# A nanobody against Mini-ribonuclease 3

The target was Mini-ribonuclease 3 from Clostridia.

Target sequence: MINVILENLGIDKLPPEQYSPLTLAYLGDCIYELYVRSYLVKDGNENVNKLHKSATTYVCCKGQAEFFRKVESLLSEKEMSVFKRGRNTKSHVPKNSEMSDYRVATGVEALFGFLYLSGEEERICELLKHIFD

Starting nanobody, numbered sequentially along the chain: QVQLQESGGGLVQAGGSLRLSCKASGIDFPIYDMTWYRQAPGKERELVALIDRHGGGFTVDSVKGRFTISRDNVQNTVYLEMNNLKPEDTAVYYCNALQRYSGLEYWGQGTQVTVSS

All structures and binding outcomes here came from computer prediction, not from laboratory measurement.

## 1. Positions 56, 58 and 103

Glutamine in place of Gly56, valine in place of Phe58 and histidine in place of Gly103 were expected to lower the binder's affinity. Gln56 reached the target's Cys60 and Lys62, His103 hydrogen-bonded to target His92, and Val58 still met target Glu98 and Met99. Losses elsewhere may have outweighed the gains, including a backbone hydrogen bond from binder His54 to target Thr56. The starting design remained the current lead.

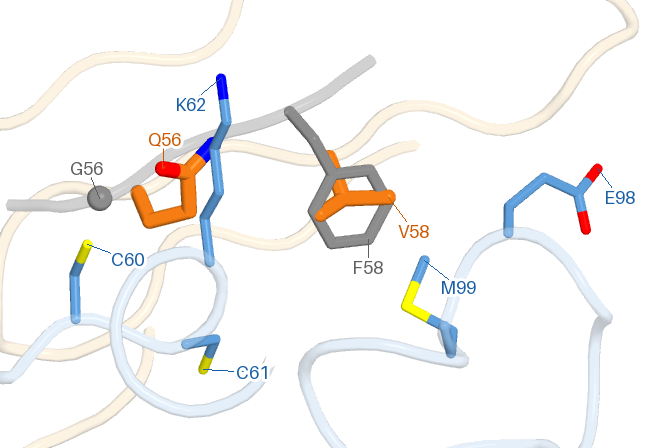
Valine in place of Phe58 and glutamine in place of Gly56 near target Cys60, Lys62 and Met99, with old side chains gray, new ones orange and target residues blue. In every panel, a dashed line is a polar contact in that particular model; the text goes by what most predictions agree on, which may be fewer bonds.

## 2. Positions 52, 56 and 103

Against the current lead, glutamate in place of Asp52, tyrosine in place of Gly56 and leucine in place of Gly103 likely won on binding by a wide margin. In the CDR2 loop, Glu52 preserved a hydrogen bond to the backbone of target Cys61, while Tyr56 lay across target Cys60, Cys61 and Lys62. In CDR3, Leu103 rested against target His92 and bonded to it through the backbone.

Both glycines had only grazed the target, so burying more surface plausibly helped, although the previous mutant showed that added bulk was no guarantee. All three replacements were carried forward, with their individual shares unknown.

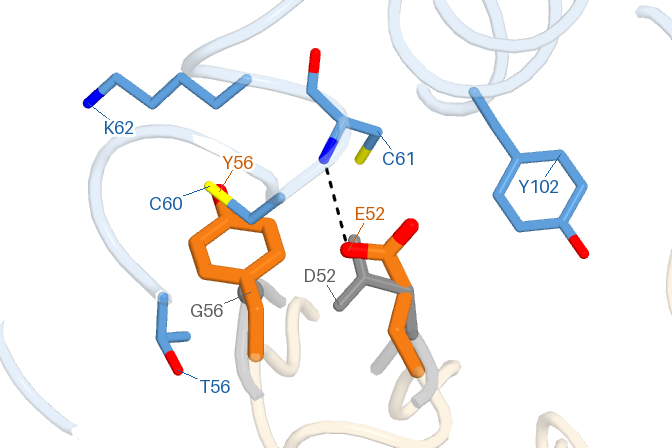
Glutamate in place of Asp52 and tyrosine in place of Gly56, with target Cys60, Cys61 and Lys62.

## 3. Positions 58, 100 and 103

Lysine in place of Phe58, tyrosine in place of Arg100 and tyrosine in place of Leu103 were expected to weaken binding greatly. Arg100's salt bridge with target Glu109 became a neutral hydrogen bond. Lys58 bonded to the backbone of target Glu98 but left Cys61, and Tyr103 traded target His92 for Leu22. Losing the charge pair and the hold on His92 probably contributed.

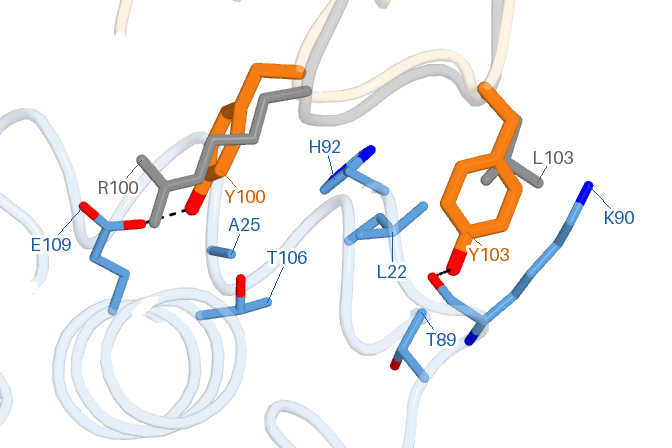
Tyrosines in place of Arg100 and Leu103, with target Leu22, His92 and Glu109.

## 4. Position 50

With asparagine in place of Leu50, affinity was estimated to be far below the current lead's. The binder's leucine had nestled against target Met99 and Tyr102, whereas asparagine touched only Met99. Binder residues 61 and 103 also lost backbone hydrogen bonds. This lone replacement suggested that a polar amide was a poor match for the greasy surface of a methionine and an aromatic ring.

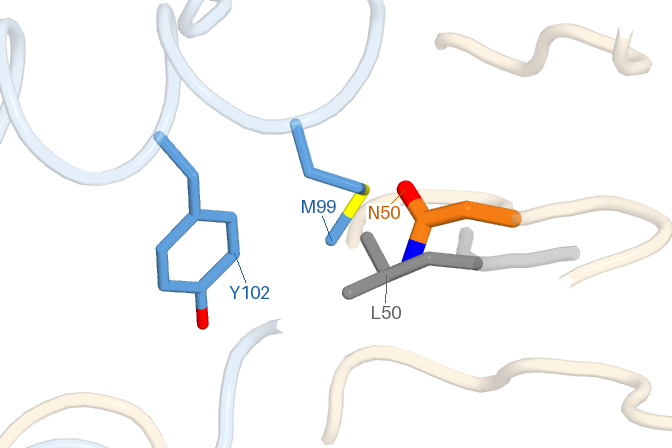
Asparagine in place of Leu50, with target Met99 and Tyr102.

## 5. Positions 50, 103 and 105

In this binder, phenylalanine in place of Leu50, tyrosine in place of Leu103 and isoleucine in place of Glu105 reduced predicted binding. Phe50 retained leucine's partners, and this time Tyr103 held target His92 while adding Leu22. Ile105, however, could not make glutamate's hydrogen bond to His92. That loss, or crowding by the two new rings, may have been responsible.

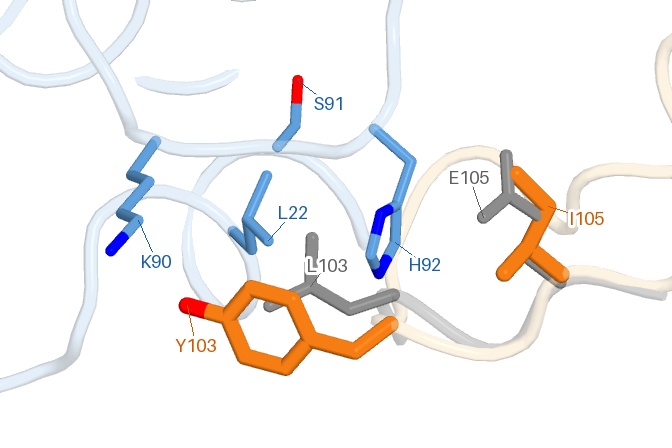
Tyrosine in place of Leu103 and isoleucine in place of Glu105, with target Leu22 and His92.

## 6. Positions 100, 104 and 105

With lysine in place of Arg100, valine in place of Leu104 and aspartate in place of Glu105, modelled binding was better. Lys100 maintained the salt bridge to target Glu109 but left Tyr102. Val104 only brushed target His92, and Asp105 touched that residue without glutamate's hydrogen bond. Binder Tyr101 gained target Leu22, but the contacts did not clearly explain the improvement. This mutant became the current lead.

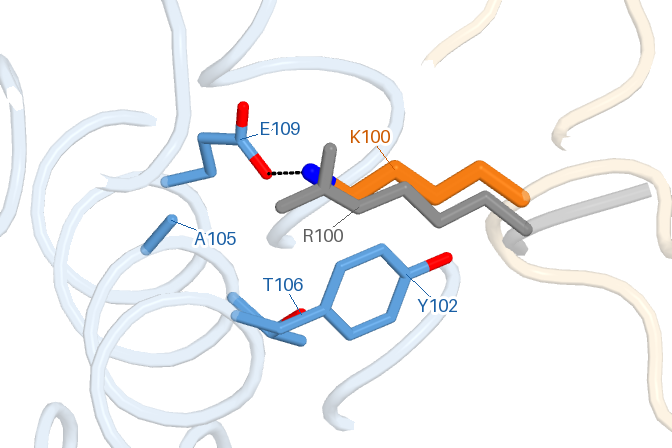
Lysine in place of Arg100, with target Tyr102, Thr106 and Glu109.

## 7. Position 33

Glutamate in place of Asp33, in CDR1, was expected to lower affinity sharply. Both acids hydrogen-bonded to target Tyr102, but binder Tyr37, Leu50 and Tyr101 lost touch with target Pro94, Met99 and Glu109, respectively. Despite new contacts elsewhere, one extra methylene seemed enough to unsettle the surrounding fit.

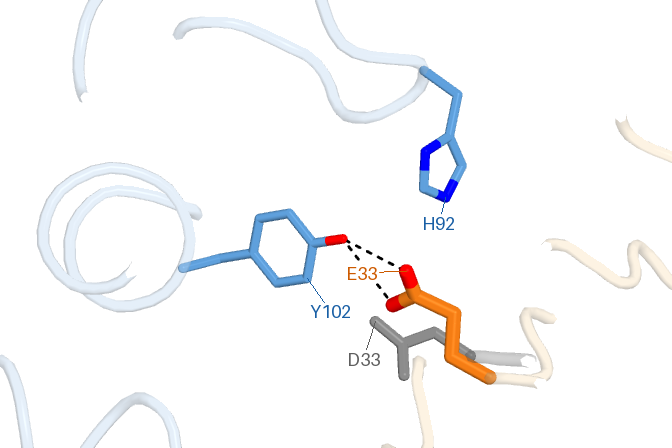
Glutamate in place of Asp33, with target His92 and Tyr102.

## 8. Position 58

Against the current lead, leucine in place of Phe58 likely tied on binding. Leucine covered target Cys61 and Met99 just as the ring had, suggesting that a sizeable hydrophobic side chain sufficed there. The binder kept Phe58.

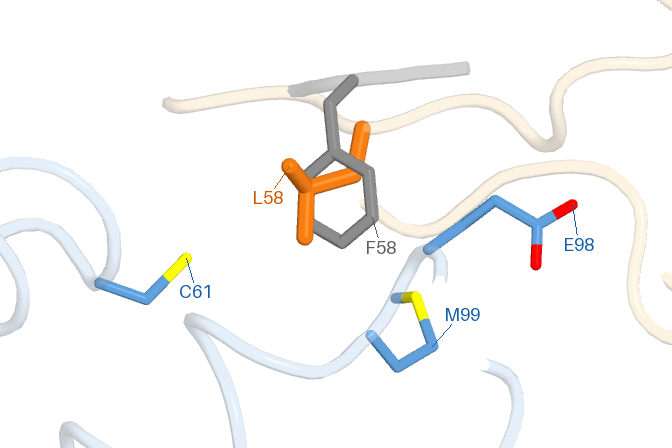
Leucine in place of Phe58, with target Cys61, Glu98 and Met99.

## 9. Position 101

Phenylalanine in place of Tyr101 was expected to leave binding about as it was. The ring still sat against target Leu22, Ala25, Tyr26, Asp29 and Glu109, although the hydrogen bond to Glu109 vanished. The hydroxyl apparently added little, perhaps because bonding to the target merely replaced bonding to water. Tyr101 stayed.

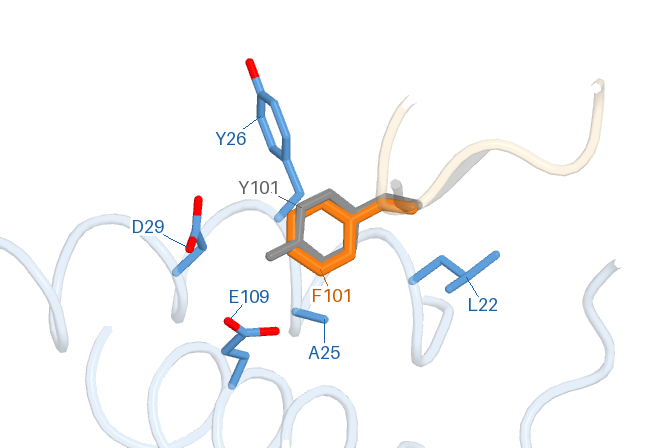
Phenylalanine in place of Tyr101, with target Leu22, Ala25, Tyr26, Asp29 and Glu109.

## 10. Positions 53, 54 and 98

With lysine in place of Arg53, asparagine in place of His54 and arginine in place of Leu98, affinity was estimated to be lower than the current lead's. Lys53 preserved the salt bridge to target Asp29. Asn54, however, kept only target Thr56, giving up Val59 and Cys60, and Arg98 merely skimmed target His92, where leucine had sat snugly. Looser packing was a plausible cause.

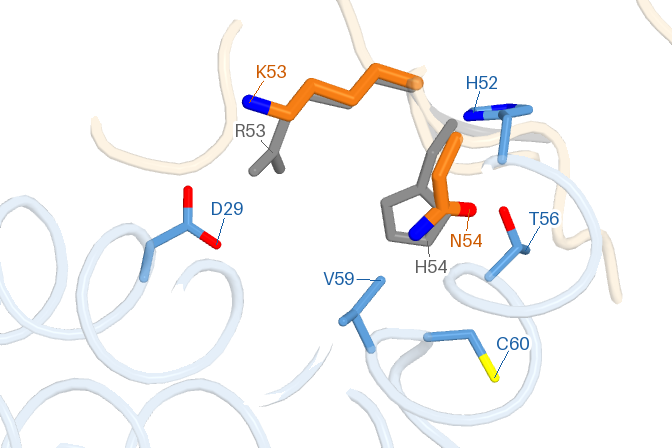
Asparagine in place of His54 and lysine in place of Arg53, with target Asp29, Thr56, Val59 and Cys60.

## 11. Position 99

In this binder, histidine in place of Gln99 boosted predicted binding. Neither side chain made steady contact with the target. Nearby, binder Lys100 gained a hydrogen bond to target Thr106 and binder Leu103 settled against target His92 again, although binder Tyr101 left Leu22. Histidine may therefore have acted indirectly by shaping CDR3. It joined the current lead.

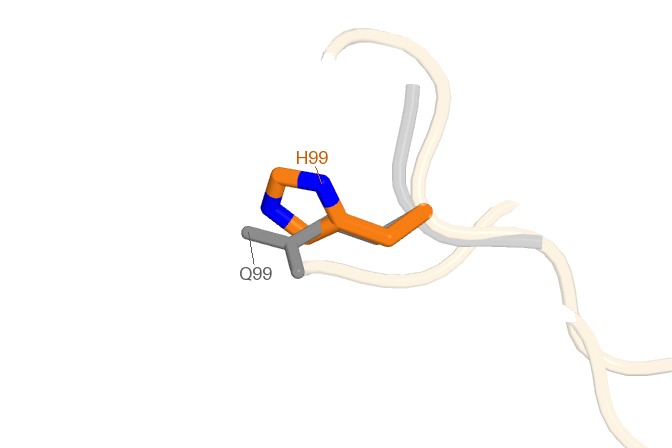
Histidine in place of Gln99, with no target residue near enough to be drawn.

## 12. Positions 53, 58 and 100

With tyrosine in place of Arg53, tyrosine in place of Phe58 and serine in place of Lys100, modelled binding was much worse. All three new residues formed hydrogen bonds: Tyr53 to target Asp29, Tyr58 to the backbone of target Lys62, and Ser100 to target Lys90 and Tyr102. Yet the salt bridges to target Asp29 and Glu109 were both gone. Neutral bonds, even with a new bridge from binder Lys64 to target Glu98, seemed poor compensation.

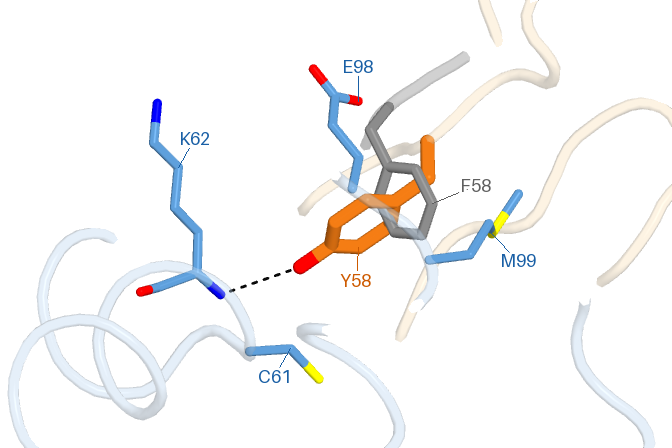
Tyrosine in place of Phe58, with target Cys61, Lys62, Glu98 and Met99.

## 13. Positions 53, 100 and 105

Serine in place of Arg53, arginine in place of Lys100 and asparagine in place of Asp105 were expected to lower affinity. Ser53 had no lasting target contact, and Arg100 took over target Asp29 at the expense of Glu109. Asn105 also lacked the hydrogen bond to target His92 that aspartate made in the current lead. One positive side chain apparently could not do the work of two.

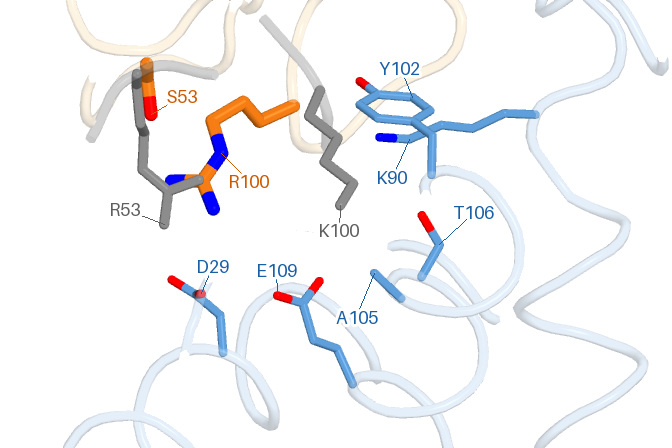
Arginine in place of Lys100 and serine in place of Arg53, with target Asp29, Lys90 and Glu109.

## 14. Position 52

Against the current lead, arginine in place of Glu52 likely lost heavily on binding. Glutamate had fitted beside target Cys60 and Cys61 and bonded to the Cys61 backbone. The mutant could not be placed reliably on the target, so its contacts were unknown. A longer side chain of opposite charge may simply not have fitted.

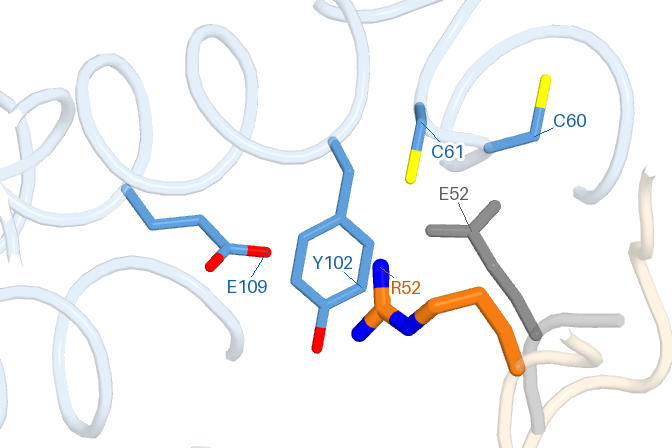
Arginine in place of Glu52, with target Cys60, Cys61, Tyr102 and Glu109.

## 15. Positions 52, 53 and 101

Glutamine in place of Glu52, threonine in place of Arg53 and isoleucine in place of Tyr101 were expected to weaken binding severely. Gln52 retained the bond to target Cys61, but Thr53 lost the Asp29 salt bridge. Ile101 touched only target Tyr26, leaving Ala25, Asp29 and Glu109. Given the earlier tie with phenylalanine, a broad ring probably mattered there more than hydrophobicity alone.

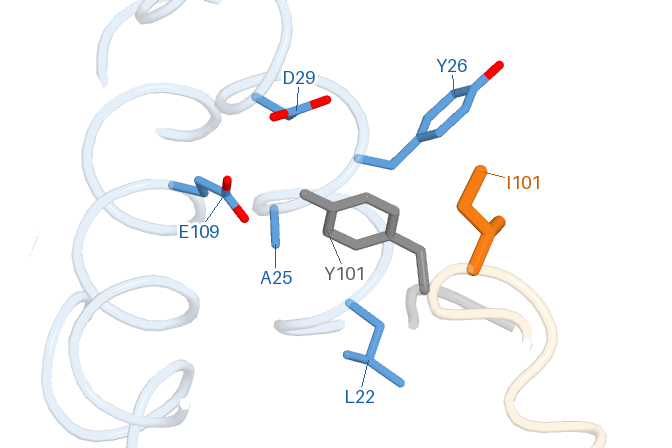
Isoleucine in place of Tyr101, with target Ala25, Tyr26, Asp29 and Glu109.

## 16. Positions 53, 101 and 103

With lysine in place of Arg53, phenylalanine in place of Tyr101 and threonine in place of Leu103, estimated affinity fell below the current lead's. Lys53 still paired with target Asp29, while Phe101 lost target Glu109. Thr103 hardly reached target Leu22 and His92 and lacked leucine's backbone bond. Phenylalanine alone had been tolerated earlier, so suspicion fell on threonine or lysine, neither of which was tested singly.

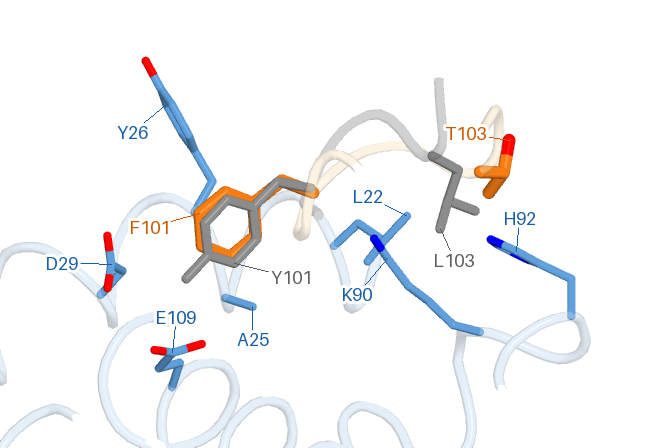
Phenylalanine in place of Tyr101 and threonine in place of Leu103, with target Leu22, Tyr26, His92 and Glu109.

## The best design and the target's preferences

The best design was mutant 11, which carried Glu52, Tyr56, His99, Lys100, Leu103, Val104 and Asp105. It had a confidently modelled interface and was predicted to bind far better than the starting nanobody.

Final sequence: QVQLQESGGGLVQAGGSLRLSCKASGIDFPIYDMTWYRQAPGKERELVALIERHGYGFTVDSVKGRFTISRDNVQNTVYLEMNNLKPEDTAVYYCNALHKYSLVDYWGQGTQVTVSS

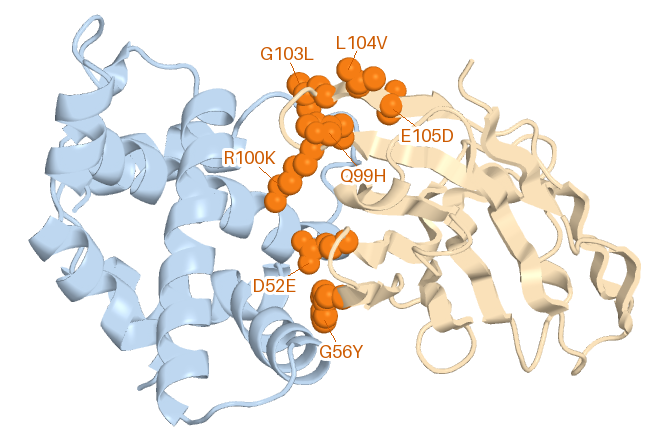
The whole final complex, with the target pale blue, the binder pale orange and side chains that differ from the start as orange spheres.

The predictions favored two positive side chains in the binder, Arg53 facing target Asp29 and Lys100 facing target Glu109, with an aromatic ring at position 101 along target Ala25 and Tyr26. Around target Met99 and Tyr102, they favored a short aspartate at binder position 33, leucine at 50, and phenylalanine or leucine at 58. Histidine at binder position 99 seemed to help from outside the interface.

With less certainty, since these residues changed only in groups, they favored binder Glu52, His54 and Tyr56 around target Cys60, and binder Leu98, Leu103 and Asp105 around target His92. The clearest binder replacements to avoid were asparagine at 50, glutamate at 33 and arginine at 52. Every mutant that removed the positive charge at 53 or 100 also had weaker predicted binding.